Biochemist: The target is a putative pterin-4-alpha-carbinolamine dehydratase from Modestobacter, and the binder is a 94-residue minibinder.

Target sequence: MARRILLNPDELSDALEELPEWAGDVHGIHRRVKGIDFRSAARCVTALADVAEELDHHPDVEISYGNLTVHLITHSVDGVTELDVEFARRADVHLDDAGETA

Starting binder: SLERIEALEKMIELLEEVVRLLREEGAPVDKEIRRKLMRALNSHLNIPDSLEEALPKVKRKIKDIKDKEAYIEIAEEAIEILKEFLEEERRARQ

The two are predicted to dock like this:
Amino acid sequence: MARRILLNPDELSDALEELPEWAGDVHGIHRRVKGIDFRSAARCVTALADVAEELDHHPDVEISYGNLTVHLITHSVDGVTELDVEFARRADVHLDDAGETA
Amino acid sequence: SLERIEALEKMIELLEEVVRLLREEGAPVDKEIRRKLMRALNSHLNIPDSLEEALPKVKRKIKDIKDKEAYIEIAEEAIEILKEFLEEERRARQ
């Protein structure tokens, strides 16, 4: 089960090998979907809200014209945790779908 | 921007270190080298959008490669691409 356990740089590097669309370091990871209209981005964020409730963990999200960016960090411990990686894993399903229609 | 130039320079520096370790110091293609390569490819904030689109493809190639020369070729290809973006960014600041 994913928990709020900090990843060291090596552990994060290992995790990101399986998450090639995500980038960053122990201070935060992110994924950006380009070429997405605002309504499609909002639908994607709604789907991410379901993931957030399942995990009791919430991303930082930016919607700008043509871009949706999801940022992950566990603020209570000031770092990237296993829970952030699990969120990213589940989020990819929805972000991949949004990127395909873009 | 100056931040984008710094990010590109940092990525290049890290990738050049990986190449040096493999080619000059005889490091094997092991978990430590893969971690270094991945950290280099993941150390990006403020990079050009077209590079951000290309990096996931490069990252997927590395996962199954054990051959030292293949690792060096991937790292050198990445360095060449990054240097082209760095030169474009430097010209834009003039």
């Amino acid at each position: 089960m994913a928990r709020r356990i900090l990843l060291n740089p090596d552990e994060l590097s290992d995790a990101l090998e399986e998450l090639p669309e995500w980038a960053g370091d122990v201070h935060g990871i992110h994924r950006r979907v380009k070429g997405i209209d605002f309504r499609s981005a909002a639908r994607c964020v709604t789907a991410l809200a379901d993931v957030a409730e399942e995990l009791d963990h919430h991303p930082d999200v930016e919607i700008s014209y043509g871009n949706l960016t999801v940022h992950l960090i566990t603020h209570s411990v000031d770092g990237v945790t296993e829970l952030d990686v699990e969120f990213a894993r589940r989020a990819d399903v929805h972000l991949d779908d949004a990127g395909e229609t873009a | 921007s100056l931040e984008r130039i710094e990010a590109l320079e940092k990525m290049i520096e890290l990738l050049e270190e990986v190449v040096r370790l493999l080619r000059e110091e005889g490091a094997p293609v092991d978990k430590e080298i893969r971690r270094k390569l991945m950290r280099a490819l993941n150390s990006h904030l403020n990079i050009p959008d077209s590079l951000e689109e290309a990096l996931p493809k490069v990252k997927r190639k590395i996962k199954d490669i054990k051959d030292k020369e293949a690792y060096i070729e991937i790292a050198e290809e990445a360095i060449e691409i990054l240097k082209e973006f760095l030169e474009e960014e430097r010209r834009a600041r003039q």

What is the site like?

Structural biologist: The target offers an acidic helix bearing Asp10, Asp14, Glu17 and Glu18, a loop with Pro20, Glu21 and Trp22, and strands carrying His30, Arg32 and Lys34. The binder faces them mainly with helices 2 and 3. All structures and outcomes here are computed, not measured. Each variant is built on the best design so far, the template, and compared with it.

Biochemist: In binder helix 3, Pro56, Lys59 and Arg60 all rest on the target's Pro20. Pro56 also touches target Glu21, Lys59 hydrogen-bonds to the Trp22 backbone, and Arg60 forms a salt bridge with Glu21. Would Pro56Leu, Lys59Ile and Arg60Gln together hurt binding?

Structural biologist: Yes, they're predicted to hurt, so the template stays. No reliable pose emerges. Removing two positive charges beside an acidic surface may be responsible, but the three changes can't be separated.

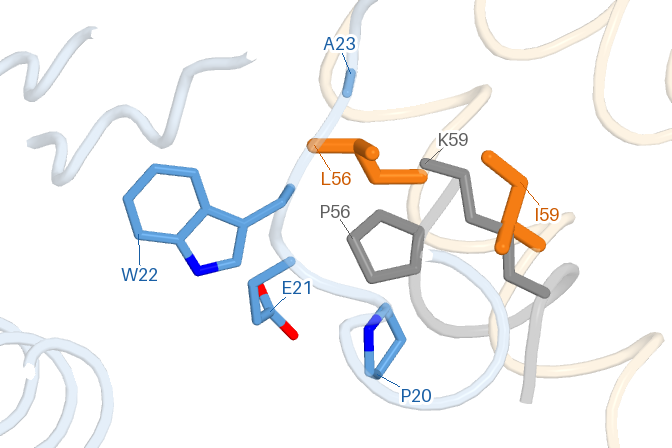
Pro56Leu and Lys59Ile near target Pro20, Glu21 and Trp22, with old side chains gray, new ones orange and target residues blue. Here and below, any dashes link polar atoms that lie close in one sampled model; the text goes by what most predictions agree on, which may be fewer bonds.

Biochemist: Met38, in binder helix 2, lies against the target's Glu17. Does Met38Phe reduce the hold?

Structural biologist: No, the predicted hold becomes firmer, and this is the new template. Phe38 meets the same glutamate. A flat, rigid ring may cover the carbon stretch of that side chain better than flexible methionine does.

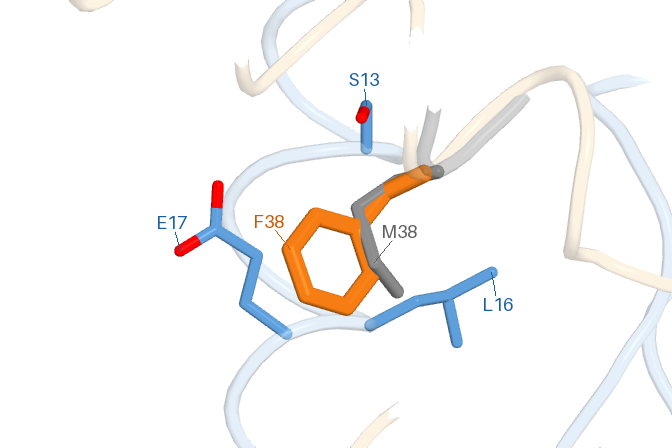
Met38Phe beside target Ser13, Leu16 and Glu17.

Biochemist: The binder's loop residue Leu45 touches target His30 and His71, while Arg60 contacts Pro20 and Glu21. What do Leu45Met and Arg60His do to affinity?

Structural biologist: They reduce predicted affinity sharply, and neither is kept. The binder can't be placed with confidence. Histidine is short and mostly uncharged, so it probably pairs poorly with Glu21, though Met45 may share the blame.

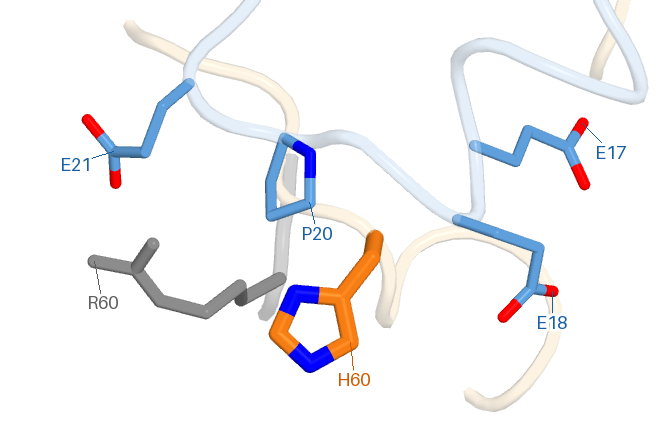
Arg60His with target Glu18, Pro20 and Glu21.

Biochemist: Back to the binder's Pro56, against target Pro20 and Glu21. Is Pro56Val an upgrade?

Structural biologist: Yes, a predicted upgrade, and it joins the template. Val56 touches only Glu21, so added contacts aren't the explanation. Valine restores the backbone hydrogen bond that proline can't donate, which may steady helix 3.

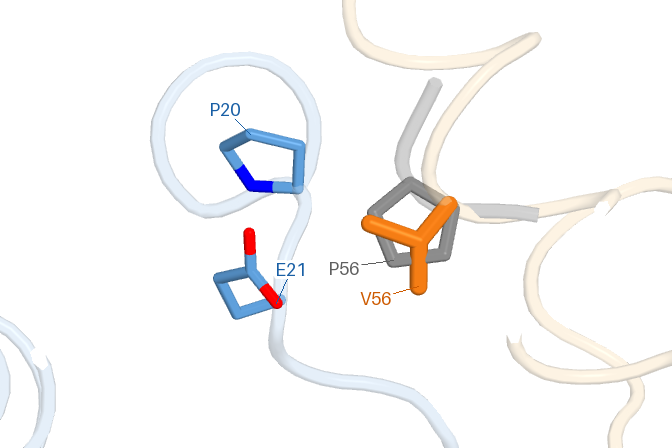
Pro56Val next to target Pro20 and Glu21.

Biochemist: Binder Phe38 sits on target Glu17, Ser50 in helix 3 grazes target Lys34, and Arg60 still meets Pro20 and Glu21. How does a variant with Phe38Ile, Ser50Ala and Arg60Gln compare?

Structural biologist: It's expected to bind more weakly than the template, which stands. Ile38 touches target Ser13 and Glu17, Ala50 has no lasting contact, and Gln60 stays on Pro20 but only hydrogen-bonds to Glu21. Binder Arg35 also loses its hydrogen bond to Ser13, and binder Lys63 its salt bridge to Glu18. Weaker charge pairing could contribute, but no single change is isolated.

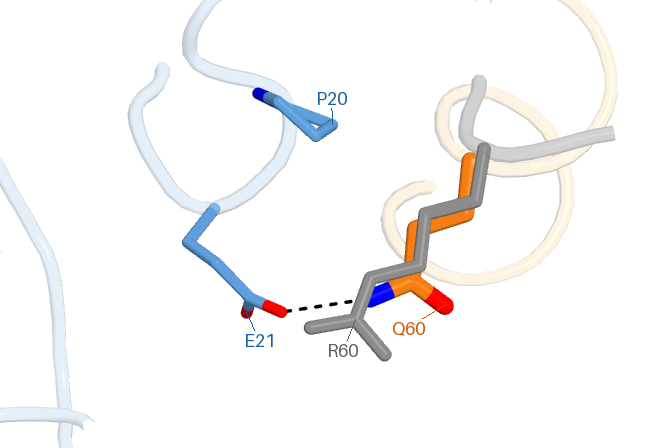
Arg60Gln alongside target Pro20 and Glu21.

Biochemist: Arg35, in binder helix 2, leans on target Asp10, pairs with Asp14 and makes a backbone hydrogen bond with Ser13. Would Arg35Lys hurt?

Structural biologist: Yes, it's predicted to hurt badly, leaving no dependable pose, so Arg35 stays. Charge alone seems insufficient here. Arginine's broad guanidinium group can probably serve several partners in a way lysine's single amine cannot.

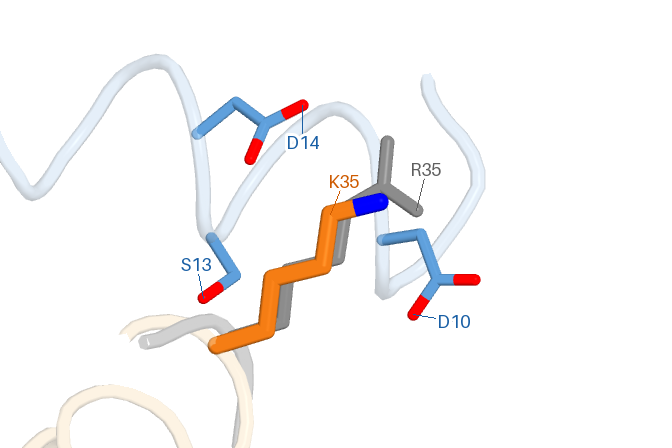
Arg35Lys facing target Asp10, Ser13 and Asp14.

Biochemist: Glu52, in binder helix 3, hydrogen-bonds to target His30 and forms a salt bridge with target Arg32. Does Glu52Asp loosen the hold?

Structural biologist: Yes, the modelled hold is reduced, and Glu52 is retained. Aspartate keeps Arg32 but loses His30, and binder Glu53 stops packing against target Lys34. One carbon shorter, the acid probably can't reach both partners.

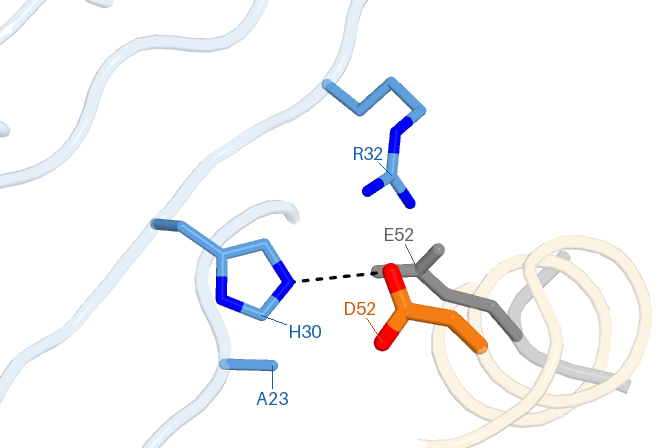
Glu52Asp near target His30 and Arg32.

Biochemist: What does Phe38Leu, at the binder's contact with target Glu17, do to affinity?

Structural biologist: It greatly reduces computed affinity, so the template is unchanged. Leu38 still touches Glu17, but the salt bridge from binder Lys63 to target Glu18 disappears. A branched side chain may seat the binder differently from a flat ring.

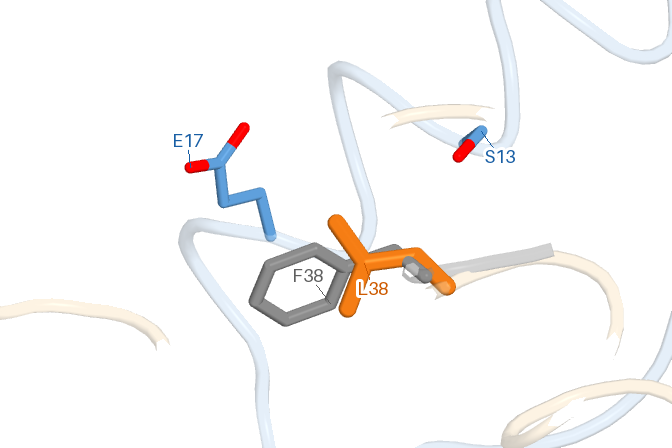
Phe38Leu by target Ser13 and Glu17.

Biochemist: And is Phe38Tyr, at that same Glu17 contact, an upgrade?

Structural biologist: No, a predicted downgrade, and Phe38 remains. Tyrosine also lies on Glu17, while binder Lys63 gives up target Glu18 and touches Pro20. The hydroxyl finds no evident partner and may nudge the binder out of position, so a ring alone isn't enough.

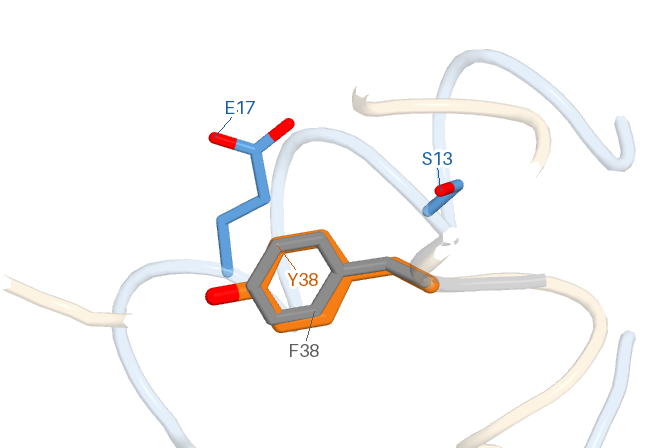
Phe38Tyr by target Ser13 and Glu17.

Biochemist: The binder's loop residues Leu45 and Pro48 have no consistent target contact in this template. Asp49, in helix 3, pairs with target Arg32 and touches target Lys34. How does a variant with Leu45Asn, Pro48Ser and Asp49Glu bind?

Structural biologist: More tightly than the template, by prediction, so all three carry forward. Glu49 keeps the salt bridge, lies along Arg32 and hydrogen-bonds to target Asn67. Asn45 brushes target Asp25, Ser48 stays clear, and binder Glu53 loses its packing on Lys34. Glutamate's reach is a plausible reason, but the loop changes could matter too.

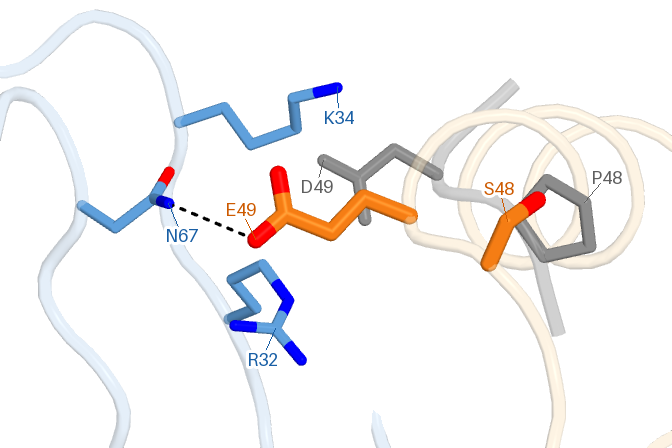
Asp49Glu and Pro48Ser with target Arg32, Lys34 and Asn67.

Biochemist: Binder Phe38 still covers target Glu17. Would Phe38Leu hurt in this template?

Structural biologist: Yes, it's predicted to hurt, and it's dropped. Again leucine keeps Glu17 while binder Lys63 loses its bridge to target Glu18. The repeat suggests that the shape at position 38 influences contacts made by helix 3.

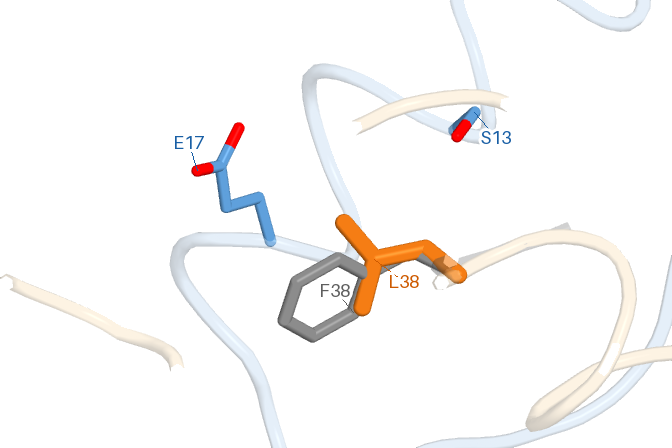
Phe38Leu with target Ser13 and Glu17.

Biochemist: In binder helix 3, Glu53 pairs with target Lys34, and Arg60 rests on Pro20 and pairs with Glu21. Do Glu53Arg and Arg60Lys weaken the hold?

Structural biologist: No, the predicted hold is firmer, and both enter the template. Lys60 keeps the same contacts, while Arg53 gives up the salt bridge and only skims Lys34. The contacts don't explain the gain. Extra positive charge might suit a target that is acidic overall.

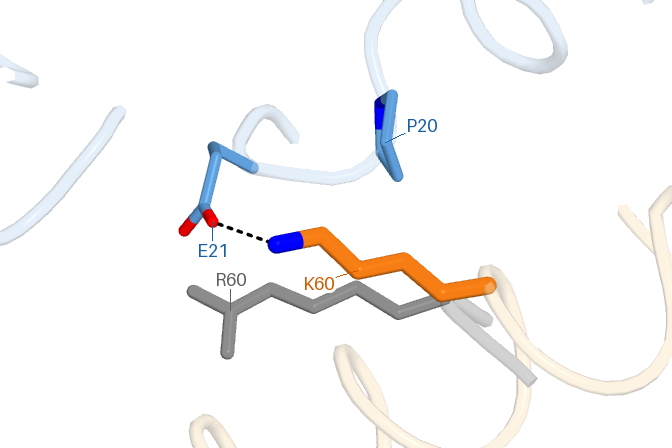
Arg60Lys against target Pro20 and Glu21.

Biochemist: Arg39, in binder helix 2, lies on target Pro9 and forms a salt bridge with Asp10. What does Arg39Ser do to affinity?

Structural biologist: It reduces predicted affinity, so Arg39 stays. Serine loses both contacts and just brushes target Ser13. It presumably lacks both the length and the charge for this end of the acidic helix.

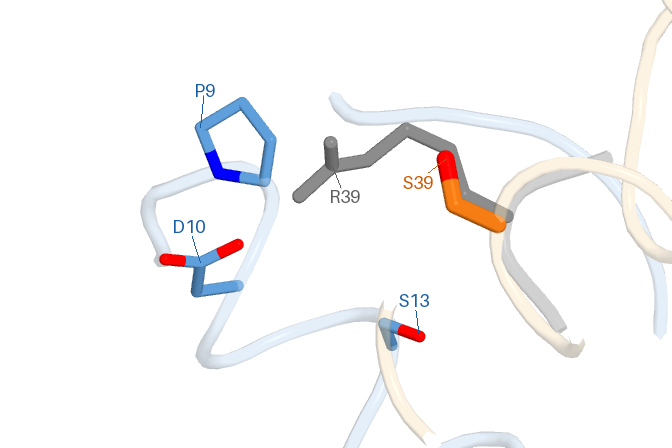
Arg39Ser near target Pro9, Asp10 and Ser13.

Biochemist: Binder Arg53 skims target Lys34, Lys60 meets Pro20 and Glu21, and Leu82 in helix 4 has no regular target contact. Is Arg53Glu with Lys60Arg and Leu82Ala an upgrade?

Structural biologist: No, a computed downgrade, and the template holds. Glu53 regains its salt bridge, Arg60 keeps only Glu21, and Ala82 stays off the target. Binder Lys63 picks up Pro20, and Arg39 leaves Pro9. Undoing the two recently adopted changes could account for it, though shrinking Leu82 might also loosen the binder's fold.

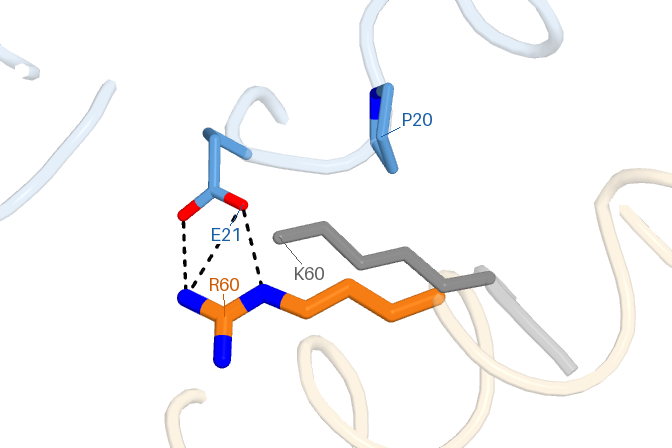
Lys60Arg beside target Pro20 and Glu21.

Biochemist: Leu37, in binder helix 2, has no stable target contact, and loop residue Ser43 grazes target Gly24. How does a variant with Leu37Val, Ser43Ala and Lys60Arg, at the Pro20 and Glu21 contact, compare?

Structural biologist: It's modelled to bind more weakly, so none is adopted. Val37 remains off the target, Ala43 grazes Ala23, and Arg60 keeps both partners. Binder Glu52 and Lys63 gain packing on target His30 and Pro20, but binder Arg35, Arg39 and Glu49 lose theirs on Asp14, Pro9 and Lys34. That suggests a shifted fit, with no clear culprit.

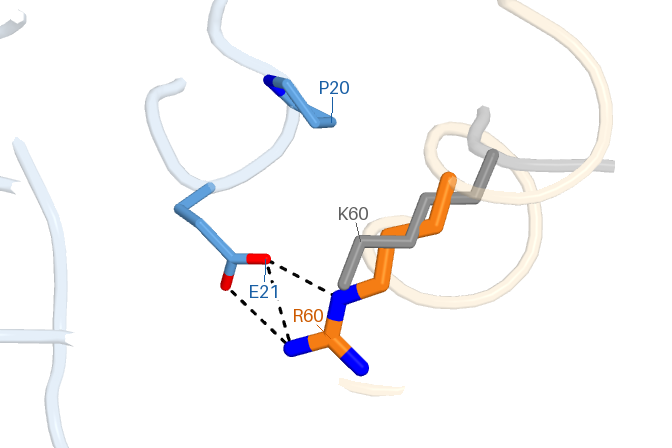
Lys60Arg with target Pro20 and Glu21.

Biochemist: The binder's loop residue Ile47 makes a backbone hydrogen bond with target Arg32, Lys60 contacts Pro20 and Glu21, and Ile74 in helix 4 doesn't engage the target. Would Ile47Met, Lys60Arg and Ile74Lys hurt?

Structural biologist: No, the prediction shows no real effect, and the template stays. Met47 and Arg60 preserve those contacts, and Lys74 makes none that last. Binder Arg39 gains a backbone hydrogen bond with target Ser13, while Lys63 loses packing on Glu18. A backbone bond can plausibly survive a side-chain swap.

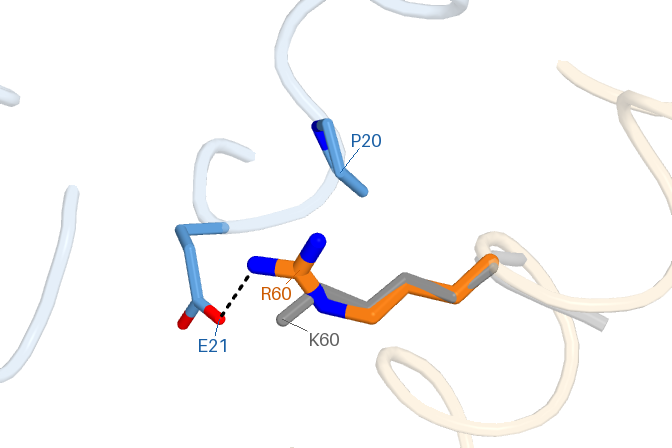
Lys60Arg next to target Pro20 and Glu21.

Biochemist: The binder's Arg34, in helix 2, lies along target Glu17 and forms a salt bridge with it. Does Arg34Tyr reduce the hold?

Structural biologist: Yes, the predicted hold is much reduced, so Arg34 remains. Tyrosine touches Glu17 but can't pair with its charge, which is the likely cost. Binder Arg35 and Lys63 also lose packing on target Asp14 and Glu18.

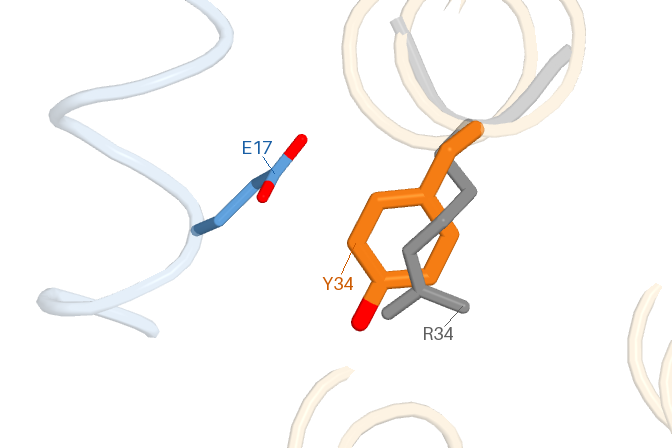
Arg34Tyr facing target Glu17.

Biochemist: What does Lys60Arg alone, at the binder's contact with target Pro20 and Glu21, do to affinity?

Structural biologist: It leaves predicted affinity about the same, and Lys60 stays. Arginine makes both contacts, so either long, positive side chain seems adequate. That points to Glu53Arg as the likelier source of their earlier joint gain.

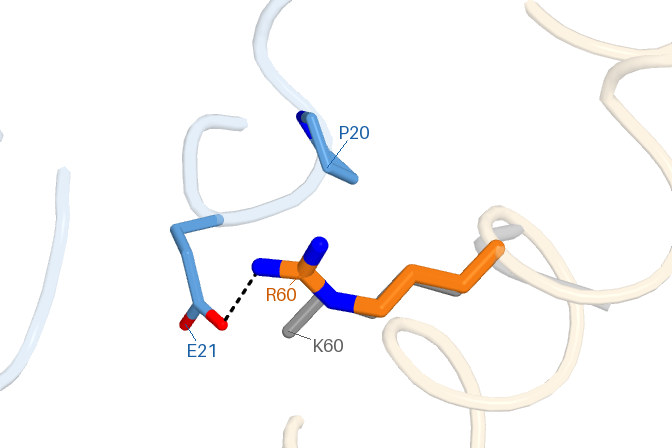
Lys60Arg near target Pro20 and Glu21.

Biochemist: Which design is best overall?

Structural biologist: The one carrying Met38Phe, Leu45Asn, Pro48Ser, Asp49Glu, Glu53Arg, Pro56Val and Arg60Lys. It is predicted to bind far better than the start, with a confidently modelled interface.

Final binder: SLERIEALEKMIELLEEVVRLLREEGAPVDKEIRRKLFRALNSHNNISESLERALVKVKKKIKDIKDKEAYIEIAEEAIEILKEFLEEERRARQ

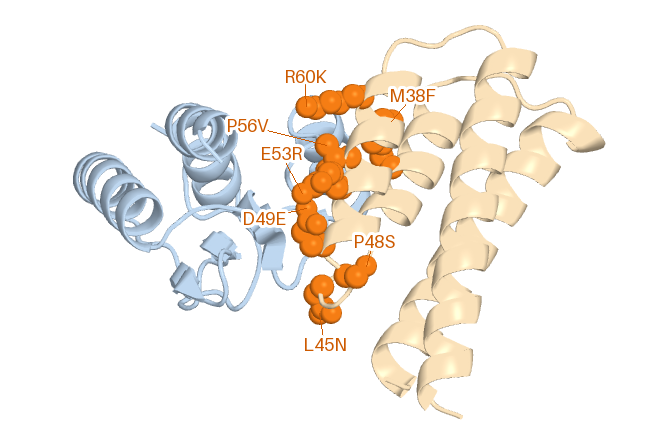
The whole final complex, with the target pale blue, the binder pale orange and side chains that differ from the start as orange spheres.

Biochemist: So what does this target want from a binder?

Structural biologist: The predictions favor positive side chains along its acidic helix: binder Arg34 for Glu17, Arg35 for Asp10 and Asp14, and Arg39 for Asp10. Binder Lys31 and Lys63 add salt bridges, though neither is varied. Phenylalanine is preferred at 38, over target Glu17.

At the target's loop, they favor valine over proline at binder position 56 and lysine or arginine at 60, with Lys59 bonding to the backbone. At the strands, binder Glu52 spans His30 and Arg32, while Asn42 and Ile47 make backbone hydrogen bonds. Glu49 and Arg53 belong to the best design, though both arrive with other changes.

The predictions argue against lysine at 35, tyrosine at 34, serine at 39, leucine or tyrosine at 38 and aspartate at 52. Every variant that removes the positive charge at 60 also fares worse, although always with other changes present.